The target was the NTF2 fold immunity protein domain-containing protein from Duganella sp. Root198D2.

Target sequence: MATTETMLGNAKAVATEFFHEMTEWEKWCAEFDVNRSSEETHELRLTRLEAIFNNYLTAKALKHKQSRYEFLDFEMPPEFSHGISSVEPAEGGKVWVYKPTGMMNGRARFLMESEDGTWKVAFREDDVANTGKWRKALDL

Starting nanobody, numbered sequentially: QVQLVESGGGLVQAEGSLRLSCLVSGDISSVYKMGWYRQAPGKQREFVARIRIDGLLEYADSVRGRFTISKDNSKKTLYLQMGSLQPEDTAVYYCRLVRGYTYWGQGTQVTVSS

Structure prediction before any mutation:
Amino acid sequence: MATTETMLGNAKAVATEFFHEMTEWEKWCAEFDVNRSSEETHELRLTRLEAIFNNYLTAKALKHKQSRYEFLDFEMPPEFSHGISSVEPAEGGKVWVYKPTGMMNGRARFLMESEDGTWKVAFREDDVANTGKWRKALDL
Amino acid sequence: QVQLVESGGGLVQAEGSLRLSCLVSGDISSVYKMGWYRQAPGKQREFVARIRIDGLLEYADSVRGRFTISKDNSKKTLYLQMGSLQPEDTAVYYCRLVRGYTYWGQGTQVTVSS
């Protein structure tokens, strides 16, 4: 039987792996982006990101996010390197995973859902200036 | 193809002000993200400020309250008003625009002396 504590731990472990993969992707992108080779590196950046998303996103999230390069970007220094600040239960046996954004004293949260026994990332919301008001993120 | 040209950098005393401009070769009214990054010698390039397509303004924590980003669509120009400048703000400042691809300017040097 899964307890709430076990559920949170499992979801956190997957989110931790996802954040690490995203951090490494951002580092890689930054190395190429500042050299201004946008066309060749664009497709390679997208292909690498798609591999991460295929491993970590829910099927529904993949359907809605995979097609839009301009809504997913990277940051310098890497945004995902801030790590997880907290986790908490969400409705329907889901989990919220929180992290700082490094800008505007803001926070991001990721909704984690279990698909056939495997935890996945469903979507992201931002509290841009730490006001308590969450909005759906354009980027994951 | 989009071309970006920064200007307005220079030497300024601590606590001083500068206004950077970034002239864009195309329309900027519907750009996904446009903003400023900076790179000090021996350091990685870092985010400073941006305007998002939904109108949201974002600032790095280190410049919030001191810097103001804005744009003028008719002049196709992005601005960075920098106030209360400190020596640690010394860097090359780059304009960045995201519309499908990412575009960078060549940079403008800002030097803040104590």

All structures and binding effects were predicted by computer rather than measured.

## Trial 1: L56F+E58D

In the binder's CDR2, L56 lay against target V128 and E58 against target M103. The L56F+E58D variant was predicted to be a far worse binder than the template, initially the starting nanobody. Both contacts survived and F56 also reached target R135, but binder R96 lost its salt bridge to target D33. The local contacts did not explain so large a drop.

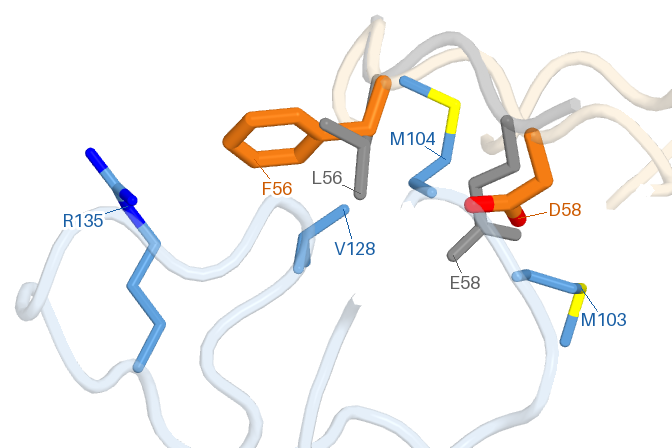
L56F+E58D near target M103, M104, V128 and R135, with old side chains gray, new ones orange and target residues blue. Here and below, any dashes link polar atoms that lie close in one sampled model; the text counts only contacts that most of the models share.

## Trial 2: L57W+E58I

Binder L57 only grazed target M104, beside the contact of E58 with target M103. With L57W+E58I, recognition was expected to continue essentially unaltered, and the template was retained. W57 remained peripheral and I58 still met M103, suggesting that position 58 did not need a negative charge.

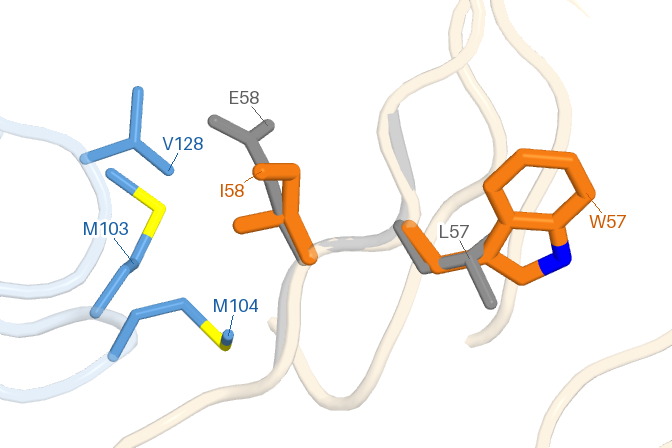
L57W+E58I beside target M103, M104 and V128.

## Trial 3: L57F+Y59N

This trial paired position 57 with binder Y59, whose ring rested on target M104. Following L57F+Y59N, the nanobody was predicted to bind far less tightly, and it could not be placed reliably. Since position 57 had accommodated tryptophan, exchanging the Y59 ring for a small polar group was the likelier cause.

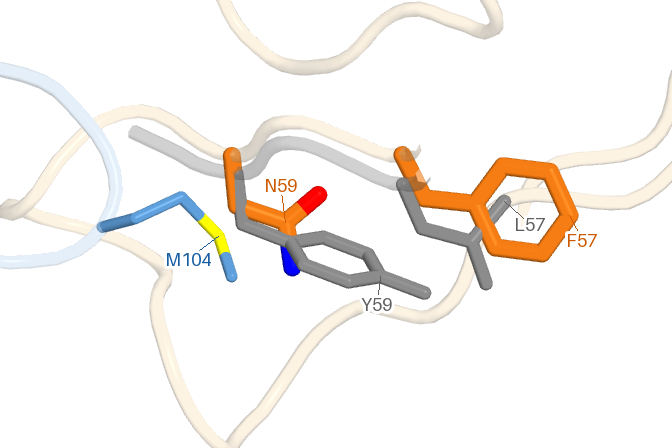
L57F+Y59N near target M104.

## Trial 4: R50Q+E58L

In CDR2, R50 formed a salt bridge with target E75, while E58 touched target M103. Our model estimated that R50Q+E58L greatly diminished binding. No dependable pose emerged. A similar hydrophobic residue had been tolerated at 58, so suspicion fell on the neutral Q50, which could not balance the charge of E75.

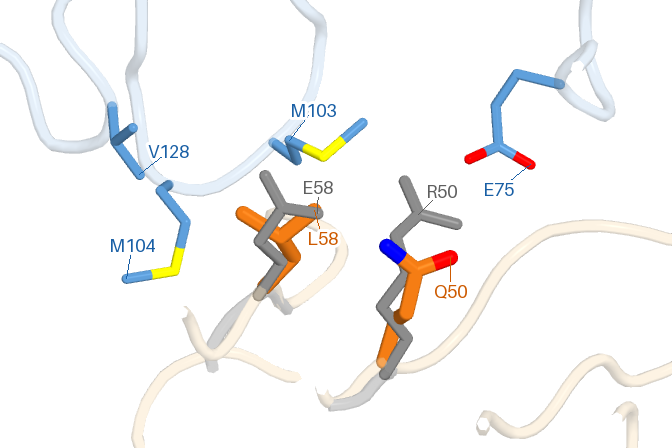
R50Q+E58L overlaid on the template's pose, with target E75, M103, M104 and V128.

## Trial 5: V98L+T102I

In CDR3, V98 scarcely reached target D73, and T102 lay against target D33. Variant V98L+T102I was predicted to enhance affinity and became the template. L98 now rested on D73, while I102 met target F74 and made a backbone hydrogen bond with target S38. The larger hydrophobic side chains probably filled the interface better, offsetting the loss of the salt bridge from binder R96 to D33.

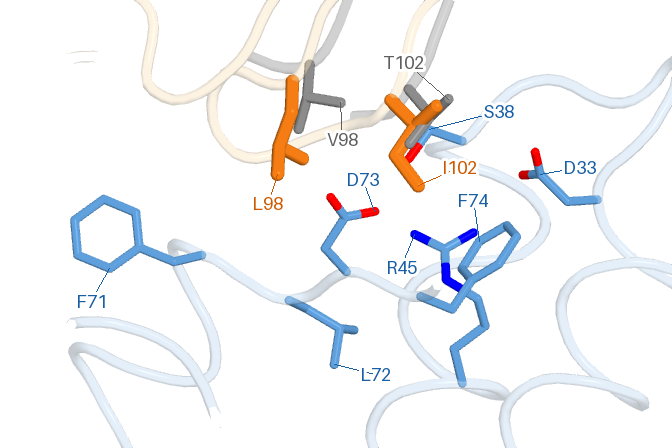
V98L+T102I among target D33, S38, F71, D73 and F74.

## Trial 6: L57I+E58Q

Binder L57 still lay at the fringe of target M104, and E58 against target M103. The L57I+E58Q variant was modelled as a better binder than the template and replaced it. The mutated positions kept their partners, but binder Y59 gained a backbone hydrogen bond with M104, binder R52 met target L138, and binder R45 met target M76. CDR2 may have settled more closely, although neither mutation could be credited alone.

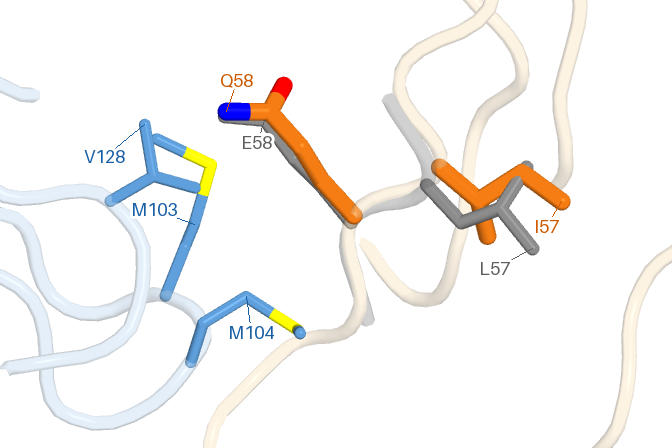
L57I+E58Q beside target M103, M104 and V128.

## Trial 7: K33E+R52F

K33 in CDR1 formed salt bridges with target D73 and D139, and R52 in CDR2 leaned on target L138. With K33E+R52F, recognition was expected to deteriorate sharply. The resulting pose was too uncertain to interpret. Placing glutamate between two aspartates would probably replace attraction with repulsion, though F52 may also have contributed.

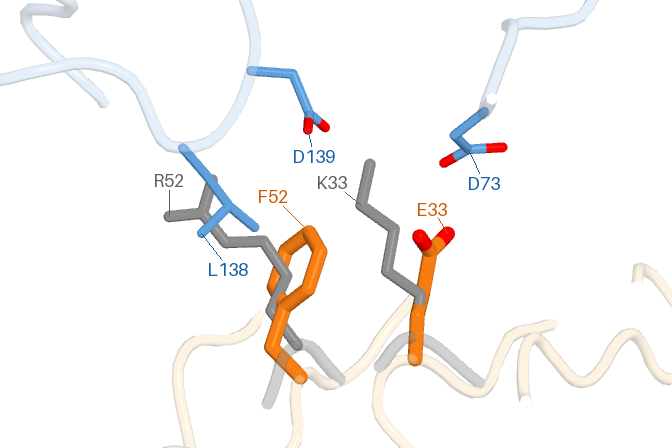
K33E+R52F overlaid on the template's pose, with target D73, L138 and D139.

## Trial 8: Y32N+R96I

Y32 in CDR1 contacted target F71 and L138 and hydrogen-bonded to target D139; R96 in CDR3 paired with target D73. Following Y32N+R96I, binding was predicted to be far weaker, with no trustworthy placement of the nanobody. Asparagine lacked the ring's broad surface and isoleucine could not form a salt bridge, so either loss might have been responsible.

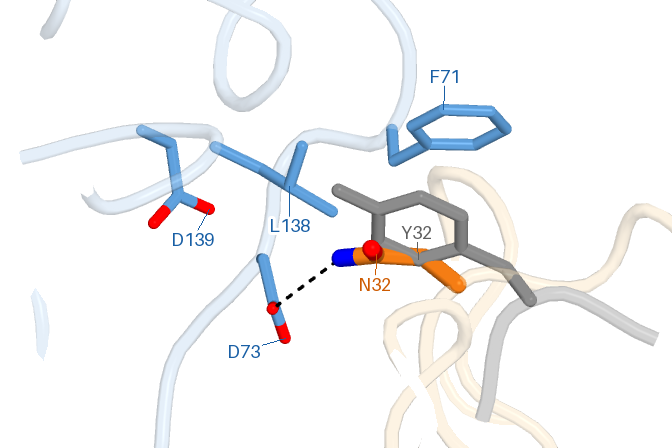
Y32N near target F71, D73, L138 and D139.

## Trial 9: R52L+L56G

Binder R52 and L56 covered target L138 and V128, respectively. Our model estimated that R52L+L56G diminished binding. L52 only brushed L138, G56 made no consistent contact, and binder Y32 also lost touch with L138. Shortening both side chains probably left this hydrophobic patch less well covered.

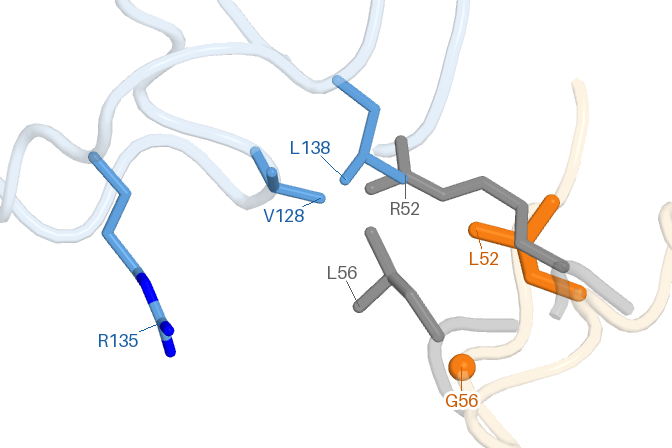
R52L+L56G near target V128, R135 and L138.

## Trial 10: Y32H+Y101M

Alongside Y32, with its hydrogen bond to target D139, this trial changed Y101 in CDR3, which lay across target S38, E39 and H42. Variant Y32H+Y101M was classed as affinity-lowering in the prediction. M101 kept those neighbours and H32 still met target F71 and L138, but the D139 bond disappeared, as did contacts from binder Y59 to target M104. Histidine was probably too short to stand in for the tyrosine hydroxyl.

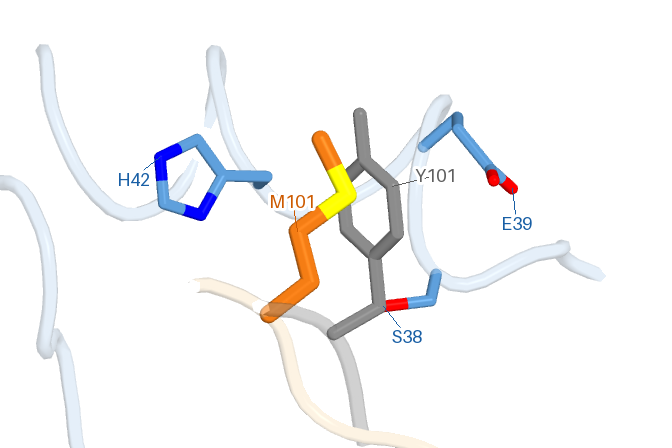
Y101M beside target S38, E39 and H42.

## Trial 11: K33Y+R50K

Binder K33 and R50 together engaged the acidic target residues D73, D139 and E75. The K33Y+R50K variant was predicted to bind far worse than the template. K50 preserved the salt bridge to E75, but Y33 hardly reached D73, and binder Y32 lost its bond to D139. As in trial 7, removing the positive charge at 33 was a plausible cause, although lysine may also have been an imperfect substitute at 50.

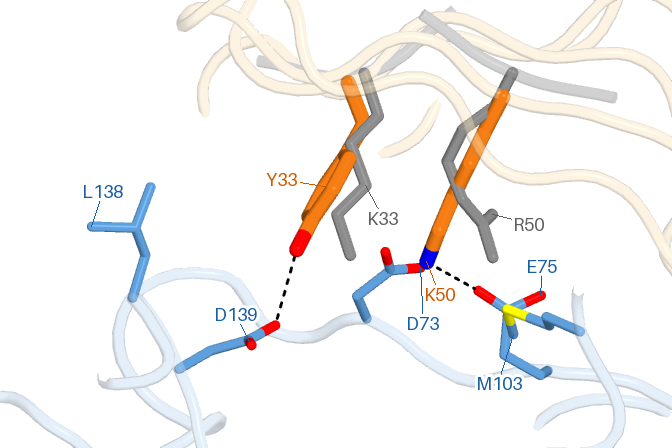
K33Y+R50K with target D73, E75, M103, L138 and D139.

## Trial 12: I57M+I102V

Binder I57 skimmed target M104, while I102 nestled against target S38 and F74. With I57M+I102V, recognition was expected to deteriorate greatly. V102 kept the backbone bond to S38 but no longer packed against either residue. M57 stayed peripheral, while binder Y59 and Y32 lost contacts with target M104 and D139, respectively. Valine may have been too small, though that hardly explained the distant changes.

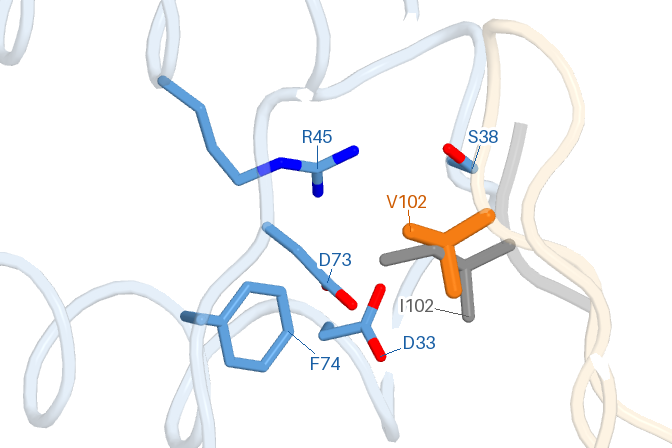
I102V among target D33, S38, D73 and F74.

## Trial 13: R96Y+G100F

In CDR3, R96 supplied a salt bridge to target D73, and G100 lay just within reach of target H42, E70 and F71. Following R96Y+G100F, the nanobody was predicted to bind much less tightly. Y96 found no stable partner, F100 made only marginal contact, and binder Y37 and F47 lost interactions with target E75. The rings apparently offered nothing to replace the charge pair.

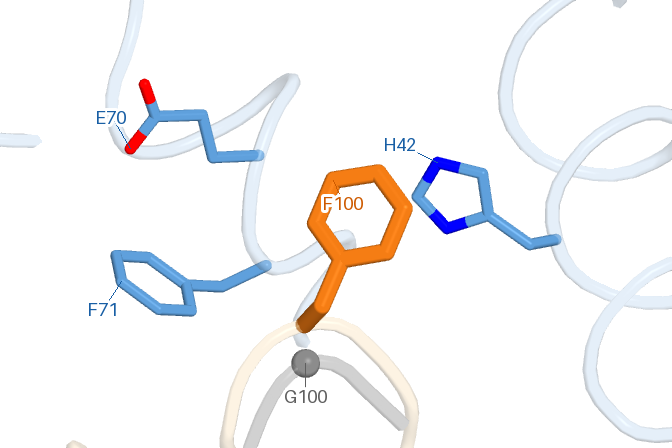
G100F near target H42, E70 and F71.

## Trial 14: R52L+R96N

Here binder R52, resting on target L138, was changed together with R96, the partner of target D73. Our model estimated that R52L+R96N severely diminished binding, and it gave no reliable complex. R52L had appeared in the milder decline of trial 9, so the comparison pointed toward the loss of R96, consistent with trials 8 and 13.

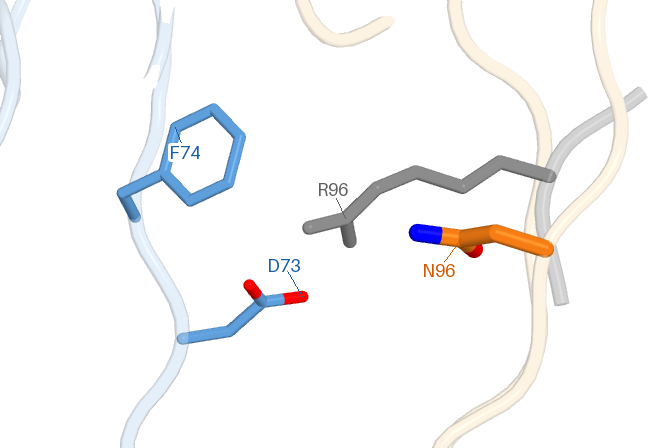
R96N near target D73 and F74.

## Trial 15: L56I+G100K

Binder L56 contacted target V128, while G100 made only glancing contact around target F71. Variant L56I+G100K was predicted to be affinity-enhancing and became the template. I56 retained V128 and added target R135, whereas K100 merely brushed F71. Isoleucine may have fitted better, or lysine may have complemented the acidic surface at a distance. F56 had also reached R135 in trial 1, so that contact alone did not explain the gain.

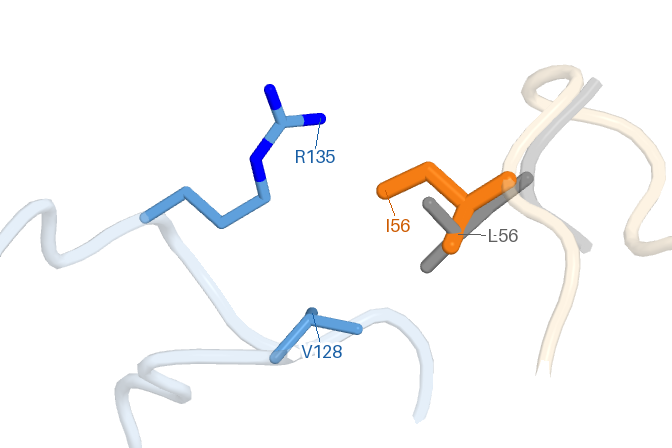
L56I beside target V128 and R135.

## Trial 16: R50E+I102N

Binder R50 paired with target E75, and I102 lay against target S38 and F74. The R50E+I102N variant was computed to be a far worse binder than the template. N102 kept contact with F74 and hydrogen-bonded to target D33, but E50 put a negative charge beside E75. Binder K33 gained a salt bridge to E75 while losing that to target D139. Repulsion probably disturbed this network of charges.

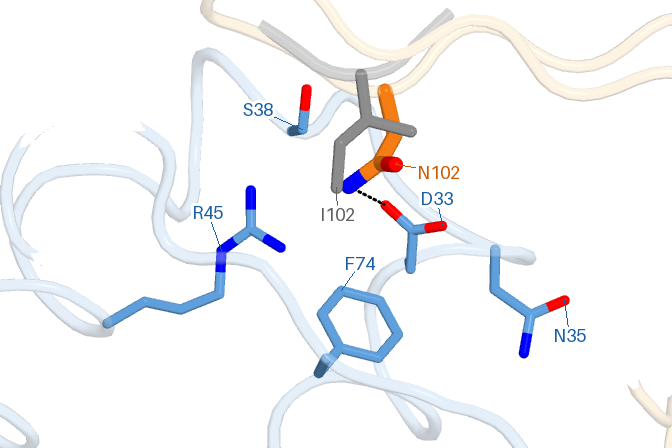
R50E's companion mutation, I102N, among target D33, N35, S38 and F74.

## What the target wanted from a binder

The best design came from trial 15 and carried L56I+L57I+E58Q+V98L+G100K+T102I. Its interface was modelled with confidence, and it was predicted to bind far better than the starting nanobody.

Final sequence: QVQLVESGGGLVQAEGSLRLSCLVSGDISSVYKMGWYRQAPGKQREFVARIRIDGIIQYADSVRGRFTISKDNSKKTLYLQMGSLQPEDTAVYYCRLLRKYIYWGQGTQVTVSS

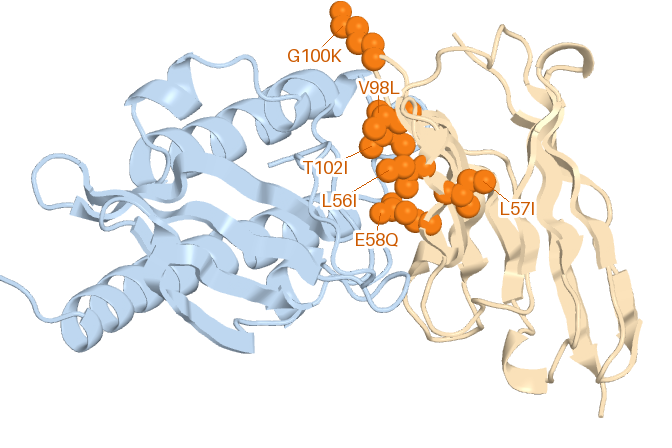
The final complex, with the target pale blue, the binder pale orange and side chains differing from the start as orange spheres.

The predictions favored positive side chains facing the target's acidic residues: binder K33 for D73 and D139, R50 for E75, and R96 for D73. They also favored binder Y32 against target F71, L138 and D139, and Y59 against target M104. The binder's framework residues Y37, R45, F47 and W104, never varied, surrounded target E75 and M76.

Around this core, the predictions favored medium-sized hydrophobic side chains: binder I56 on target V128, L98 on target F71 and D73, and I102 on target F74. Binder I57, Q58 and K100 accompanied gains without clear new contacts of their own.

Because mutations came in pairs, individual assignments remained inferences. The changes to avoid, by these predictions, were removing or reversing the positive charges at binder positions 33, 50 and 96, replacing the tyrosines at 32 and 59, and shortening the side chains at 52, 56 and 102.